Designing a minibinder against a Haloarcula DUF7344 protein

Let's begin with a tyrosine. It sat on a helix of our target, the DUF7344 domain-containing protein from Haloarcula sp. K1, offering a broad aromatic ring and a hydroxyl group amid several acidic side chains. Facing it was a helical minibinder of 94 residues. Every structure and outcome here was predicted by computer, and none has been tested by experiment.

The target sequence: MPEFHADEWSQTIIDYLTDADDRTASLDALIEHIIDQETNAVAPDRETVTYEVVHACLPTLAESGVVTFDERTETITYRPPPAR

The starting binder: SNKVIEEFVRYLKKQHAKFYPGEPLLNRLFSRMGNKVINAKSEKERRKEIRKLHKVVGTKEFFKQLREWSKEQGFSEEESQRLAKEFEDIFKEN

In silico complex, binder last:
Amino acid sequence: MPEFHADEWSQTIIDYLTDADDRTASLDALIEHIIDQETNAVAPDRETVTYEVVHACLPTLAESGVVTFDERTETITYRPPPAR
Amino acid sequence: SNKVIEEFVRYLKKQHAKFYPGEPLLNRLFSRMGNKVINAKSEKERRKEIRKLHKVVGTKEFFKQLREWSKEQGFSEEESQRLAKEFEDIFKEN
């Protein structure tokens, strides 16, 4: 069973990117947004969130074609699905 | 001890690079986490940083690596069990 944090953060990433003007954000901006969204008493630290986003969330979203992640520039771009 | 923990963390950094060849960003992130354990200024800080490493490594893999490393160092079974117990106690802290 996959980690529920990874699923929750993946949706948070998509929501953030779809609200951006060019559907693009830096990794740092995504991480800060995820941290700002956490309201539970034990908030995850920035380093752990960053590692898990790079290790799990972004590869999963990229494999499914939902985002592109440019590791050189540390930039993520939303790839909307084709129109129906 | 602190020295033993630091040497194990250096081993973890090396193992991570072997497990994720061609992942320079991920390896840089893991190396930074390991360095925070090694460079910690207090025991409280070191234990906190160890718990962060534990979260990204996972309990099963962490103790697998600890057992393999302990064997390489020639630790007695008693020494290995004490070290494992020390980490178990750290992981129970919040």

That tyrosine was the target's Tyr51. The binder surrounded it with His16 from helix 1, Leu26, Leu29, Phe30 and Met33 from helix 2, and Val56 from helix 3. Nearby, the target presented Val54 and His55, along with the acidic Asp45, Glu47, Glu71 and Glu74. A script chose swaps in the binder, and each variant was built on the running best and compared with it.

1. The first variant combined Lys36Tyr in helix 2 with Lys52Asn in helix 3. These lysines had formed salt bridges with the target's Glu47 and Asp45, respectively. Predicted affinity decreased sharply. Tyr36 still rested against Glu47, and Asn52 hydrogen-bonded to Asp45, but both charge pairs were gone. Neutral groups may have served this acidic edge less well, though we can't divide the blame between the swaps.

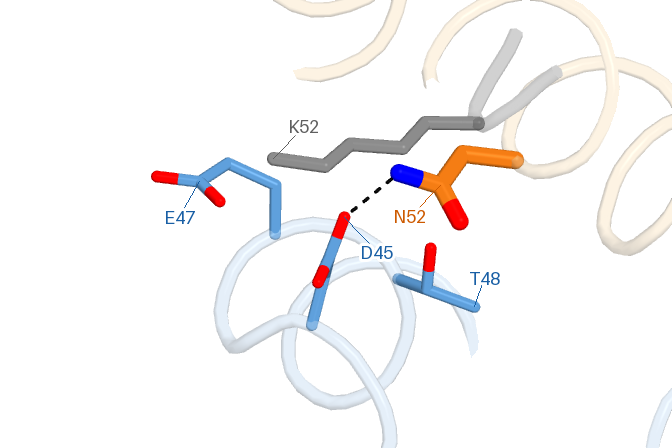
Lys52Asn beside the target's Asp45, Glu47 and Thr48, with the old side chain in gray, the new one in orange and target residues in blue. The close-ups each come from a single predicted structure, whose polar contacts are dashed; the text follows the consensus of the predictions, so the two can differ.

2. Next came Tyr20Leu, in the loop after helix 1, and Arg28Met, in helix 2. Tyr20 had leaned on the target's His55 and hydrogen-bonded to it, while Arg28 had paired with the target's Glu74. This variant ranked far worse than the start and could not be placed reliably on the target. Neither hydrophobic replacement could supply the original polar interaction, which probably mattered.

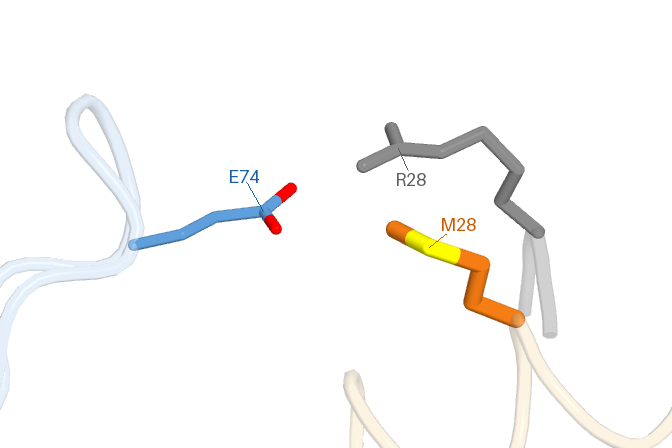
Arg28Met near the target's Glu74, with the variant laid onto the earlier design's pose.

3. Glu23Ser changed a loop residue whose negative charge lay close to another, on the target's Glu71. The result was a large decrease in predicted affinity, with no dependable binding geometry. You might have expected that removing a repulsion would help, and the contacts do not explain why it didn't.

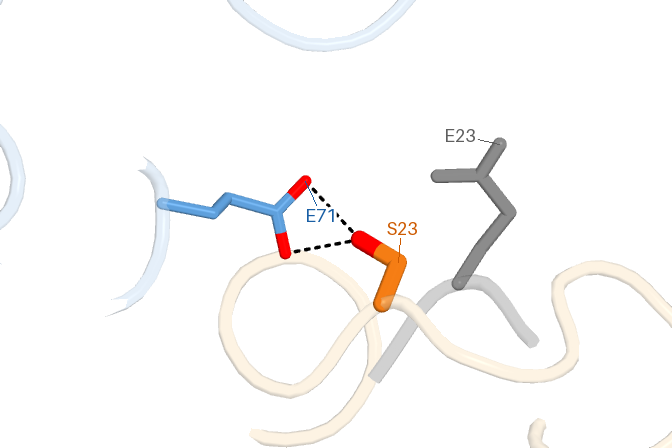
Glu23Ser and the target's Glu71.

4. Glu23Lys altered the same neighbour of the target's Glu71, together with Glu68Lys in helix 4, where the glutamate had no consistent target contact. The pair ranked better and became the running best. Lys23 formed a salt bridge with Glu71, while Lys68 found no lasting partner. The binder's Leu25 also shifted its contact from the target's Phe69 to Glu74. Turning repulsion into attraction was a plausible benefit, but both swaps made the binder more positive toward an acidic target, so either could have contributed.

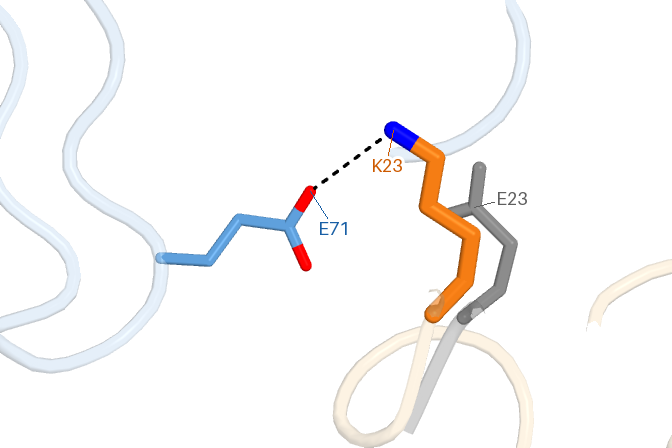
Glu23Lys and the target's Glu71.

5. His16Leu in helix 1 arrived with Val56Asn in helix 3. His16 had touched and hydrogen-bonded to the target's Tyr51, and Val56 had lain against that ring and the target's Thr48. The variant ranked far worse, and its position on the target became uncertain. One swap removed a hydrogen-bonding partner and the other put a polar amide into a nonpolar contact, so either may have spoiled the tyrosine's surroundings.

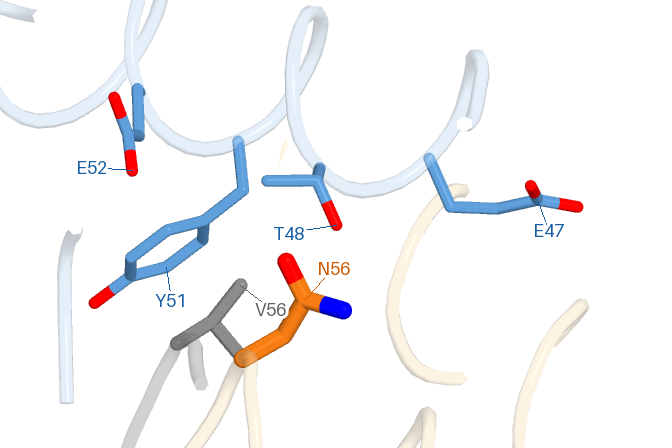
Val56Asn among the target's Glu47, Thr48, Tyr51 and Glu52.

6. Now consider Leu26Met alone. From helix 2, this leucine had reached the target's Tyr51, Val54 and His55. Predicted affinity decreased steeply. Methionine kept Val54 and His55 but let go of Tyr51. Elsewhere, the binder's Lys23 lost its salt bridge, and its Leu25 regained the target's Phe69. Being hydrophobic was apparently not enough here, and the branched leucine probably filled the space better than a flexible, unbranched chain.

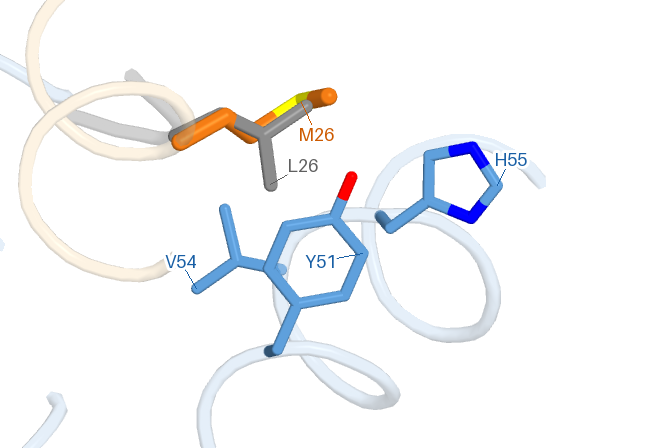
Leu26Met beside the target's Tyr51, Val54 and His55.

7. Glu43Asp shortened a helix 3 side chain that had no regular contact with the target. The ranking was essentially unchanged, and the swap was not kept. Aspartate also stayed clear of the interface, so with the charge preserved there was presumably little for the target to notice.

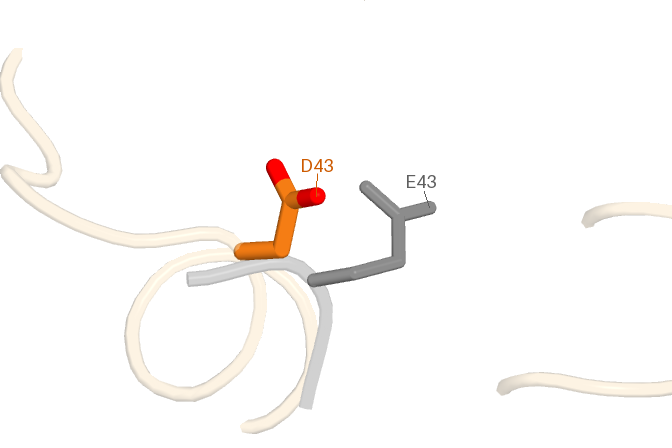
Glu43Asp, with no target residue near enough to be drawn.

8. With Lys52Ile we returned to a helix 3 position that, in the running best, simply rested against the target's Asp45. Predicted affinity increased, and the swap was carried forward. Isoleucine kept that contact, while the binder's nearby Lys55 formed a salt bridge with Asp45. Farther off, the binder's Leu25 picked up the target's Phe69, and Lys23 lost its bridge to the target's Glu71. Position 52 seemed not to need a charge of its own, perhaps because a branched side chain could provide the packing while a neighbour met the acid.

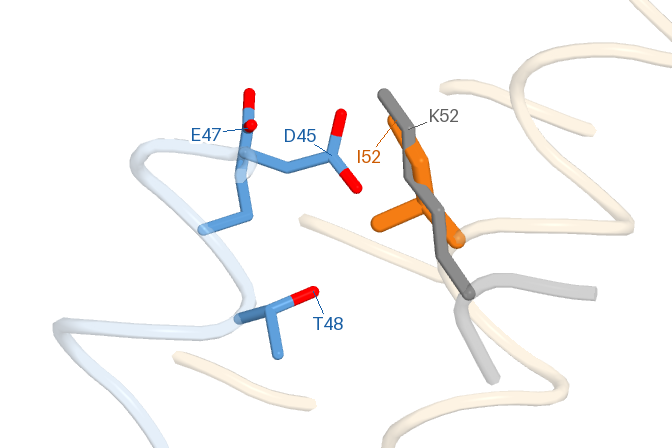
Lys52Ile near the target's Asp45, Glu47 and Thr48.

9. Leu26Met appeared again, now with Lys55Asn in helix 3. The leucine had contacted the target's Tyr51, Val54 and His55, and the lysine had paired with its Asp45. This combination ranked far worse. Met26 held Tyr51 and His55 but missed Val54, and Asn55 only grazed the target's Asp45 and Thr48. Methionine had again covered just part of leucine's surface, and the lost salt bridge may have added to the cost.

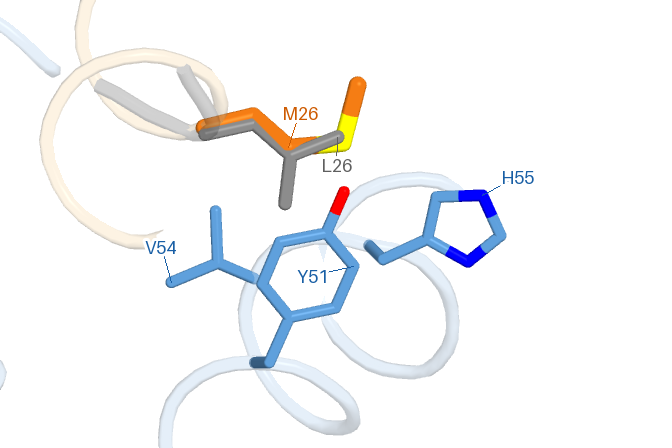
Leu26Met with the target's Tyr51, Val54 and His55.

10. Leu25Met and Lys55Met were tried together. Leu25, early in helix 2, had lain across the target's Val54, Phe69 and Glu74, while Lys55 had bridged to its Asp45. A large decrease in predicted affinity followed. Met25 lost Phe69, and Met55 made only glancing contact with the target's Pro2, Phe4, Thr48 and Glu52. Those faint touches probably could not repay the loss of an aromatic contact and a charge pair.

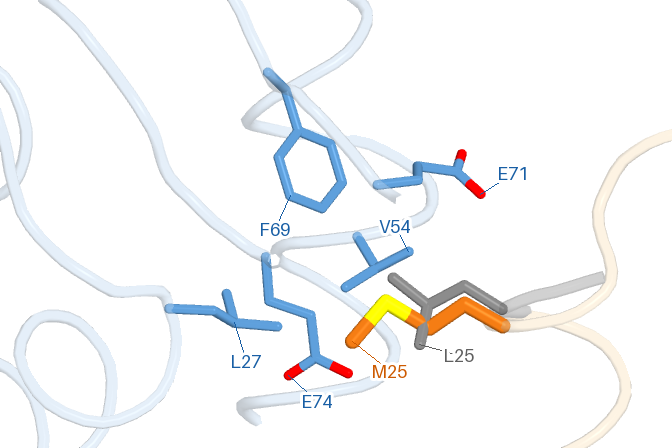
Leu25Met among the target's Leu27, Val54, Phe69, Glu71 and Glu74.

11. Leu29Ile in helix 2 was paired with Ile52Val in helix 3. Leu29 had sat against the target's Thr50, Tyr51 and Val54, and Ile52 against its Asp45. The variant ranked better and took over as the running best. Both new residues kept the same partners, but the binder's Arg32 now lay along the target's Glu47 and formed a salt bridge with it, while Lys55 gave up its bridge to Asp45. Small changes of shape may have let the helices settle differently, although neither swap was tested alone.

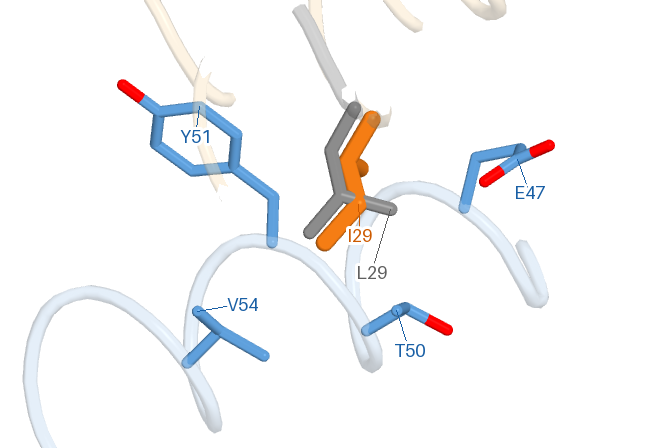
Leu29Ile beside the target's Glu47, Thr50, Tyr51 and Val54.

12. Arg32Ile and Lys55Leu replaced two positive side chains with hydrophobic ones. Arg32, in helix 2, had paired with the target's Glu47, whereas Lys55 by now only brushed the target's Thr48 and Glu52. Predicted affinity decreased greatly, and no trustworthy arrangement of the complex emerged. Losing the arginine's salt bridge was one likely cause, and reducing the positive charge facing an acidic surface was another.

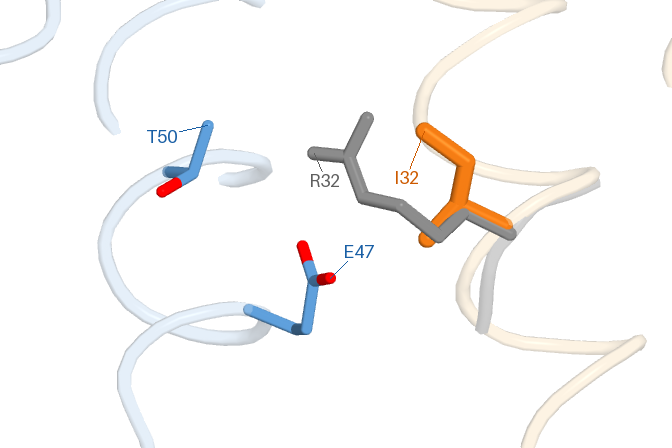
Arg32Ile near the target's Glu47 and Thr50, with the variant superimposed on the earlier design's pose.

13. Tyr20Phe and Arg28Tyr revisited the loop tyrosine that hydrogen-bonded to the target's His55 and the arginine that bridged to its Glu74. The variant ranked far worse, leaving its placement unresolved. Phenylalanine preserved the ring but lacked the hydroxyl, and tyrosine lacked arginine's charge. As in variant 2, at least one of those polar interactions seemed important, but the positions changed together both times, so we can't say which.

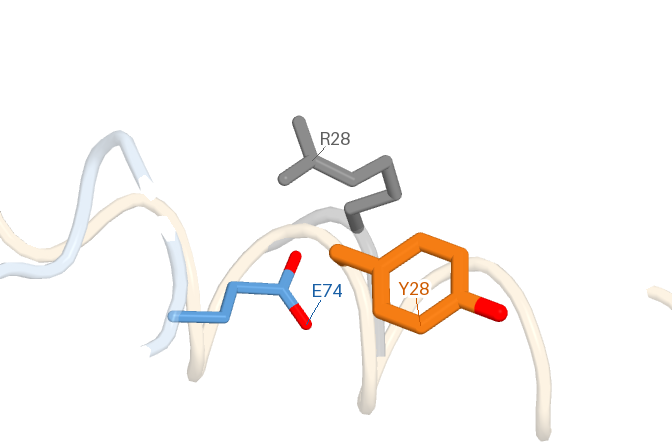
Arg28Tyr near the target's Glu74, with the variant overlaid on the earlier design's pose.

14. Leu25Met and Arg32Thr both fell in helix 2. The leucine had touched the target's Val54, Phe69 and Glu74, and the arginine had paired with its Glu47. Here predicted affinity decreased by a wide margin. Met25 kept all of leucine's partners and even added the target's Leu27. Thr32, however, made no persistent contact, and the binder's Lys36 stopped packing against Glu47. The weakened hold on that glutamate was the more visible explanation, though methionine may also have carried a cost.

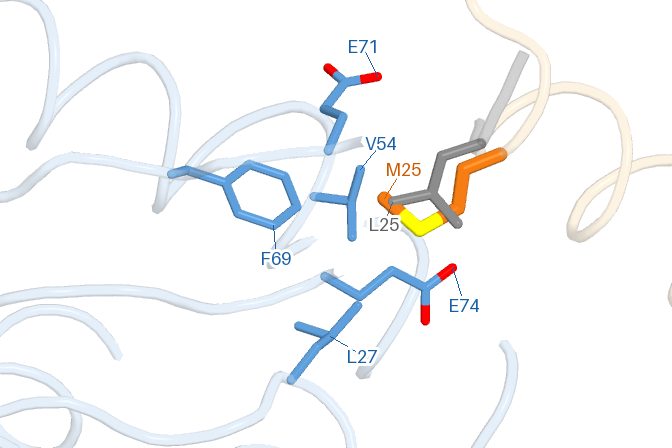
Leu25Met with the target's Leu27, Val54, Phe69, Glu71 and Glu74.

15. Phe30Val changed a helix 2 residue whose only target partner had been Tyr51. It ranked far worse, and the binder had no well-defined position on the target. Valine was probably too short to reach the tyrosine, and removing so much bulk may also have loosened the binder's own core.

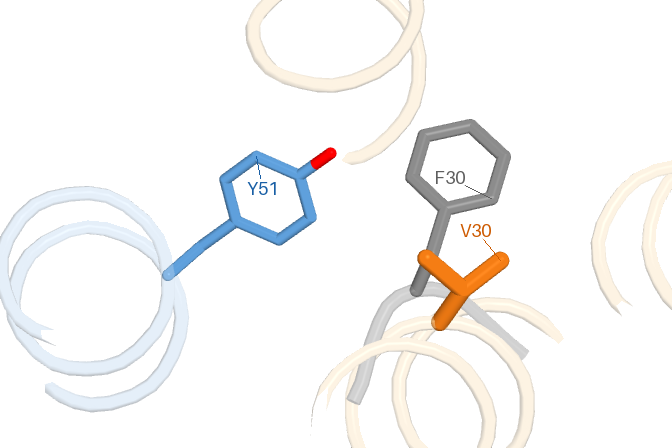
Phe30Val and the target's Tyr51.

16. One helical turn along, Met33Lys replaced a side chain that had rested on the target's Glu47 and Tyr51. Predicted affinity decreased sharply, with no reliable model of the bound state. A lysine near a glutamate might sound attractive, but this position also covered the aromatic ring. The likely difficulty was taking a charged group away from water in a spot suited to nonpolar packing.

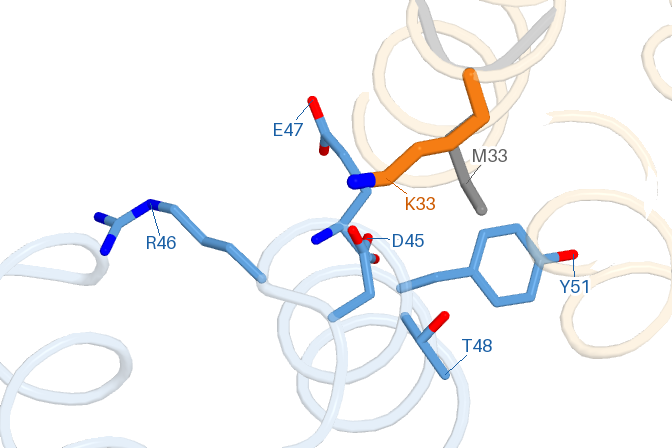
Met33Lys near the target's Asp45, Glu47, Thr48 and Tyr51, with the variant laid onto the earlier design's pose.

17. Ile29Asp put a carboxylate in the middle of helix 2, where isoleucine had met the target's Thr50, Tyr51 and Val54. This variant ranked far worse and could not be docked with any certainty. Aspartate offered little hydrophobic surface, and burying its charge against those neutral residues would probably have been costly.

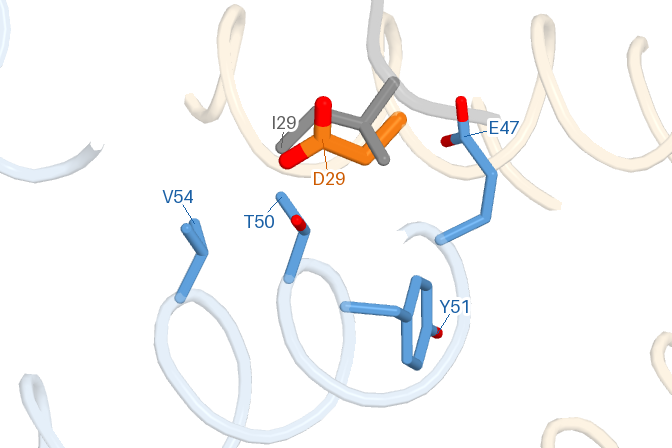
Ile29Asp among the target's Glu47, Thr50, Tyr51 and Val54.

18. Ile29Leu restored the original residue at that contact with the target's Thr50, Tyr51 and Val54. It came with Lys13Arg, at a helix 1 position with no stable target partner. The decrease in predicted affinity was large. Arg13 remained off the interface, while Leu29 traded Val54 for the target's Glu47. The binder's Arg32 no longer packed against Glu47, and its Val56 left the target's Thr48, although Lys55 recovered its bridge to the target's Asp45. This suggested that isoleucine seated the interface better, at least alongside the binder's Val52, but an effect of Arg13 could not be excluded.

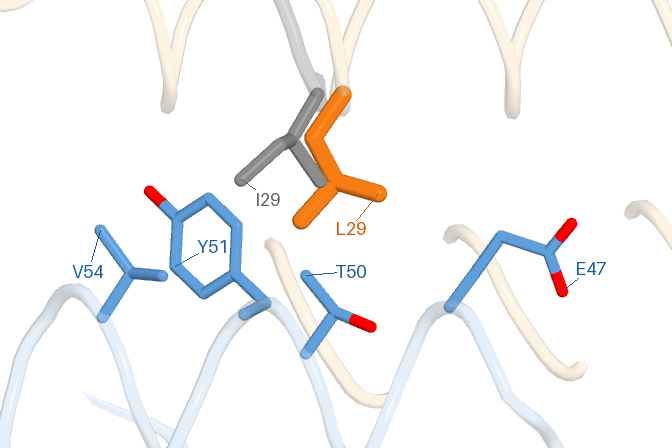
Ile29Leu beside the target's Glu47, Thr50, Tyr51 and Val54.

19. Lys23Arg in the loop was combined with Phe30Leu in helix 2. Lys23 had been only skimming the target's Glu71, and Phe30 had pressed against its Tyr51. The variant ranked about the same, so the running best stood. Arg23 lay against Glu71, formed a salt bridge with it and hydrogen-bonded to the backbone of the target's Val54, while Leu30 kept the tyrosine contact. Both swaps may have been neutral, or a gain at one may have offset a loss at the other.

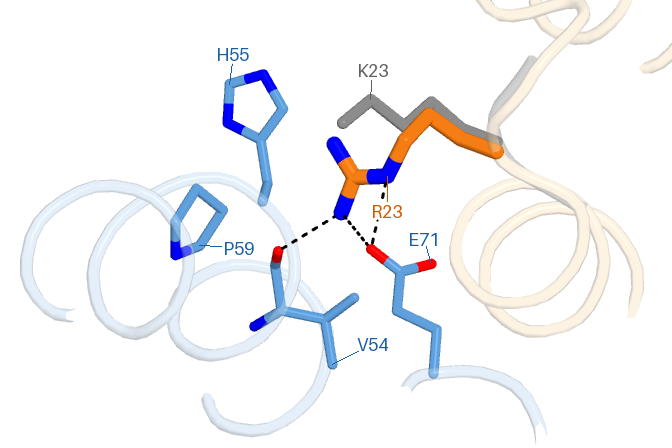
Lys23Arg near the target's Val54, His55, Pro59 and Glu71.

The best design overall was therefore variant 11, which differed from the start by Glu23Lys, Leu29Ile, Lys52Val and Glu68Lys. It ranked far better than the starting binder, and its interface was predicted with confidence.

Its sequence: SNKVIEEFVRYLKKQHAKFYPGKPLLNRIFSRMGNKVINAKSEKERRKEIRVLHKVVGTKEFFKQLRKWSKEQGFSEEESQRLAKEFEDIFKEN

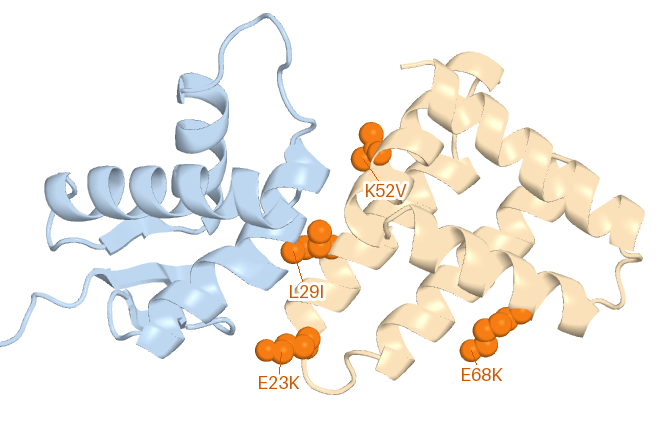
The whole final complex, with the target in pale blue, the binder in pale orange and the side chains that differ from the start as orange spheres.

So what did this target want from a binder? Above all, the predictions favored a closely fitted nonpolar surface around its Tyr51 and Val54. The binder supplied that with leucines at 25 and 26, isoleucine at 29, phenylalanine at 30, methionine at 33 and valine at 56. Shape appeared to matter as well as hydrophobicity. Position 30 tolerated leucine, at least alongside Arg23, and position 52 did well with isoleucine or valine against the target's Asp45.

Around that centre, the favored designs kept polar partners: binder His16 for target Tyr51, binder Tyr20 for target His55, binder Arg28 for target Glu74, and binder Arg32 and Lys36 for target Glu47. These were only ever changed in double swaps, so their individual worth remained uncertain. Lysine or arginine suited position 23, near the target's Glu71, though the best design did without a salt bridge there.

The predictions argued against putting a charge at binder position 29 or 33, shrinking position 30 to valine, using methionine at 26 (and possibly 25) or serine at 23, and stripping away those polar partners. They favored keeping the centre snug and hydrophobic, with positive charge at the rim, where it could meet the target's acids.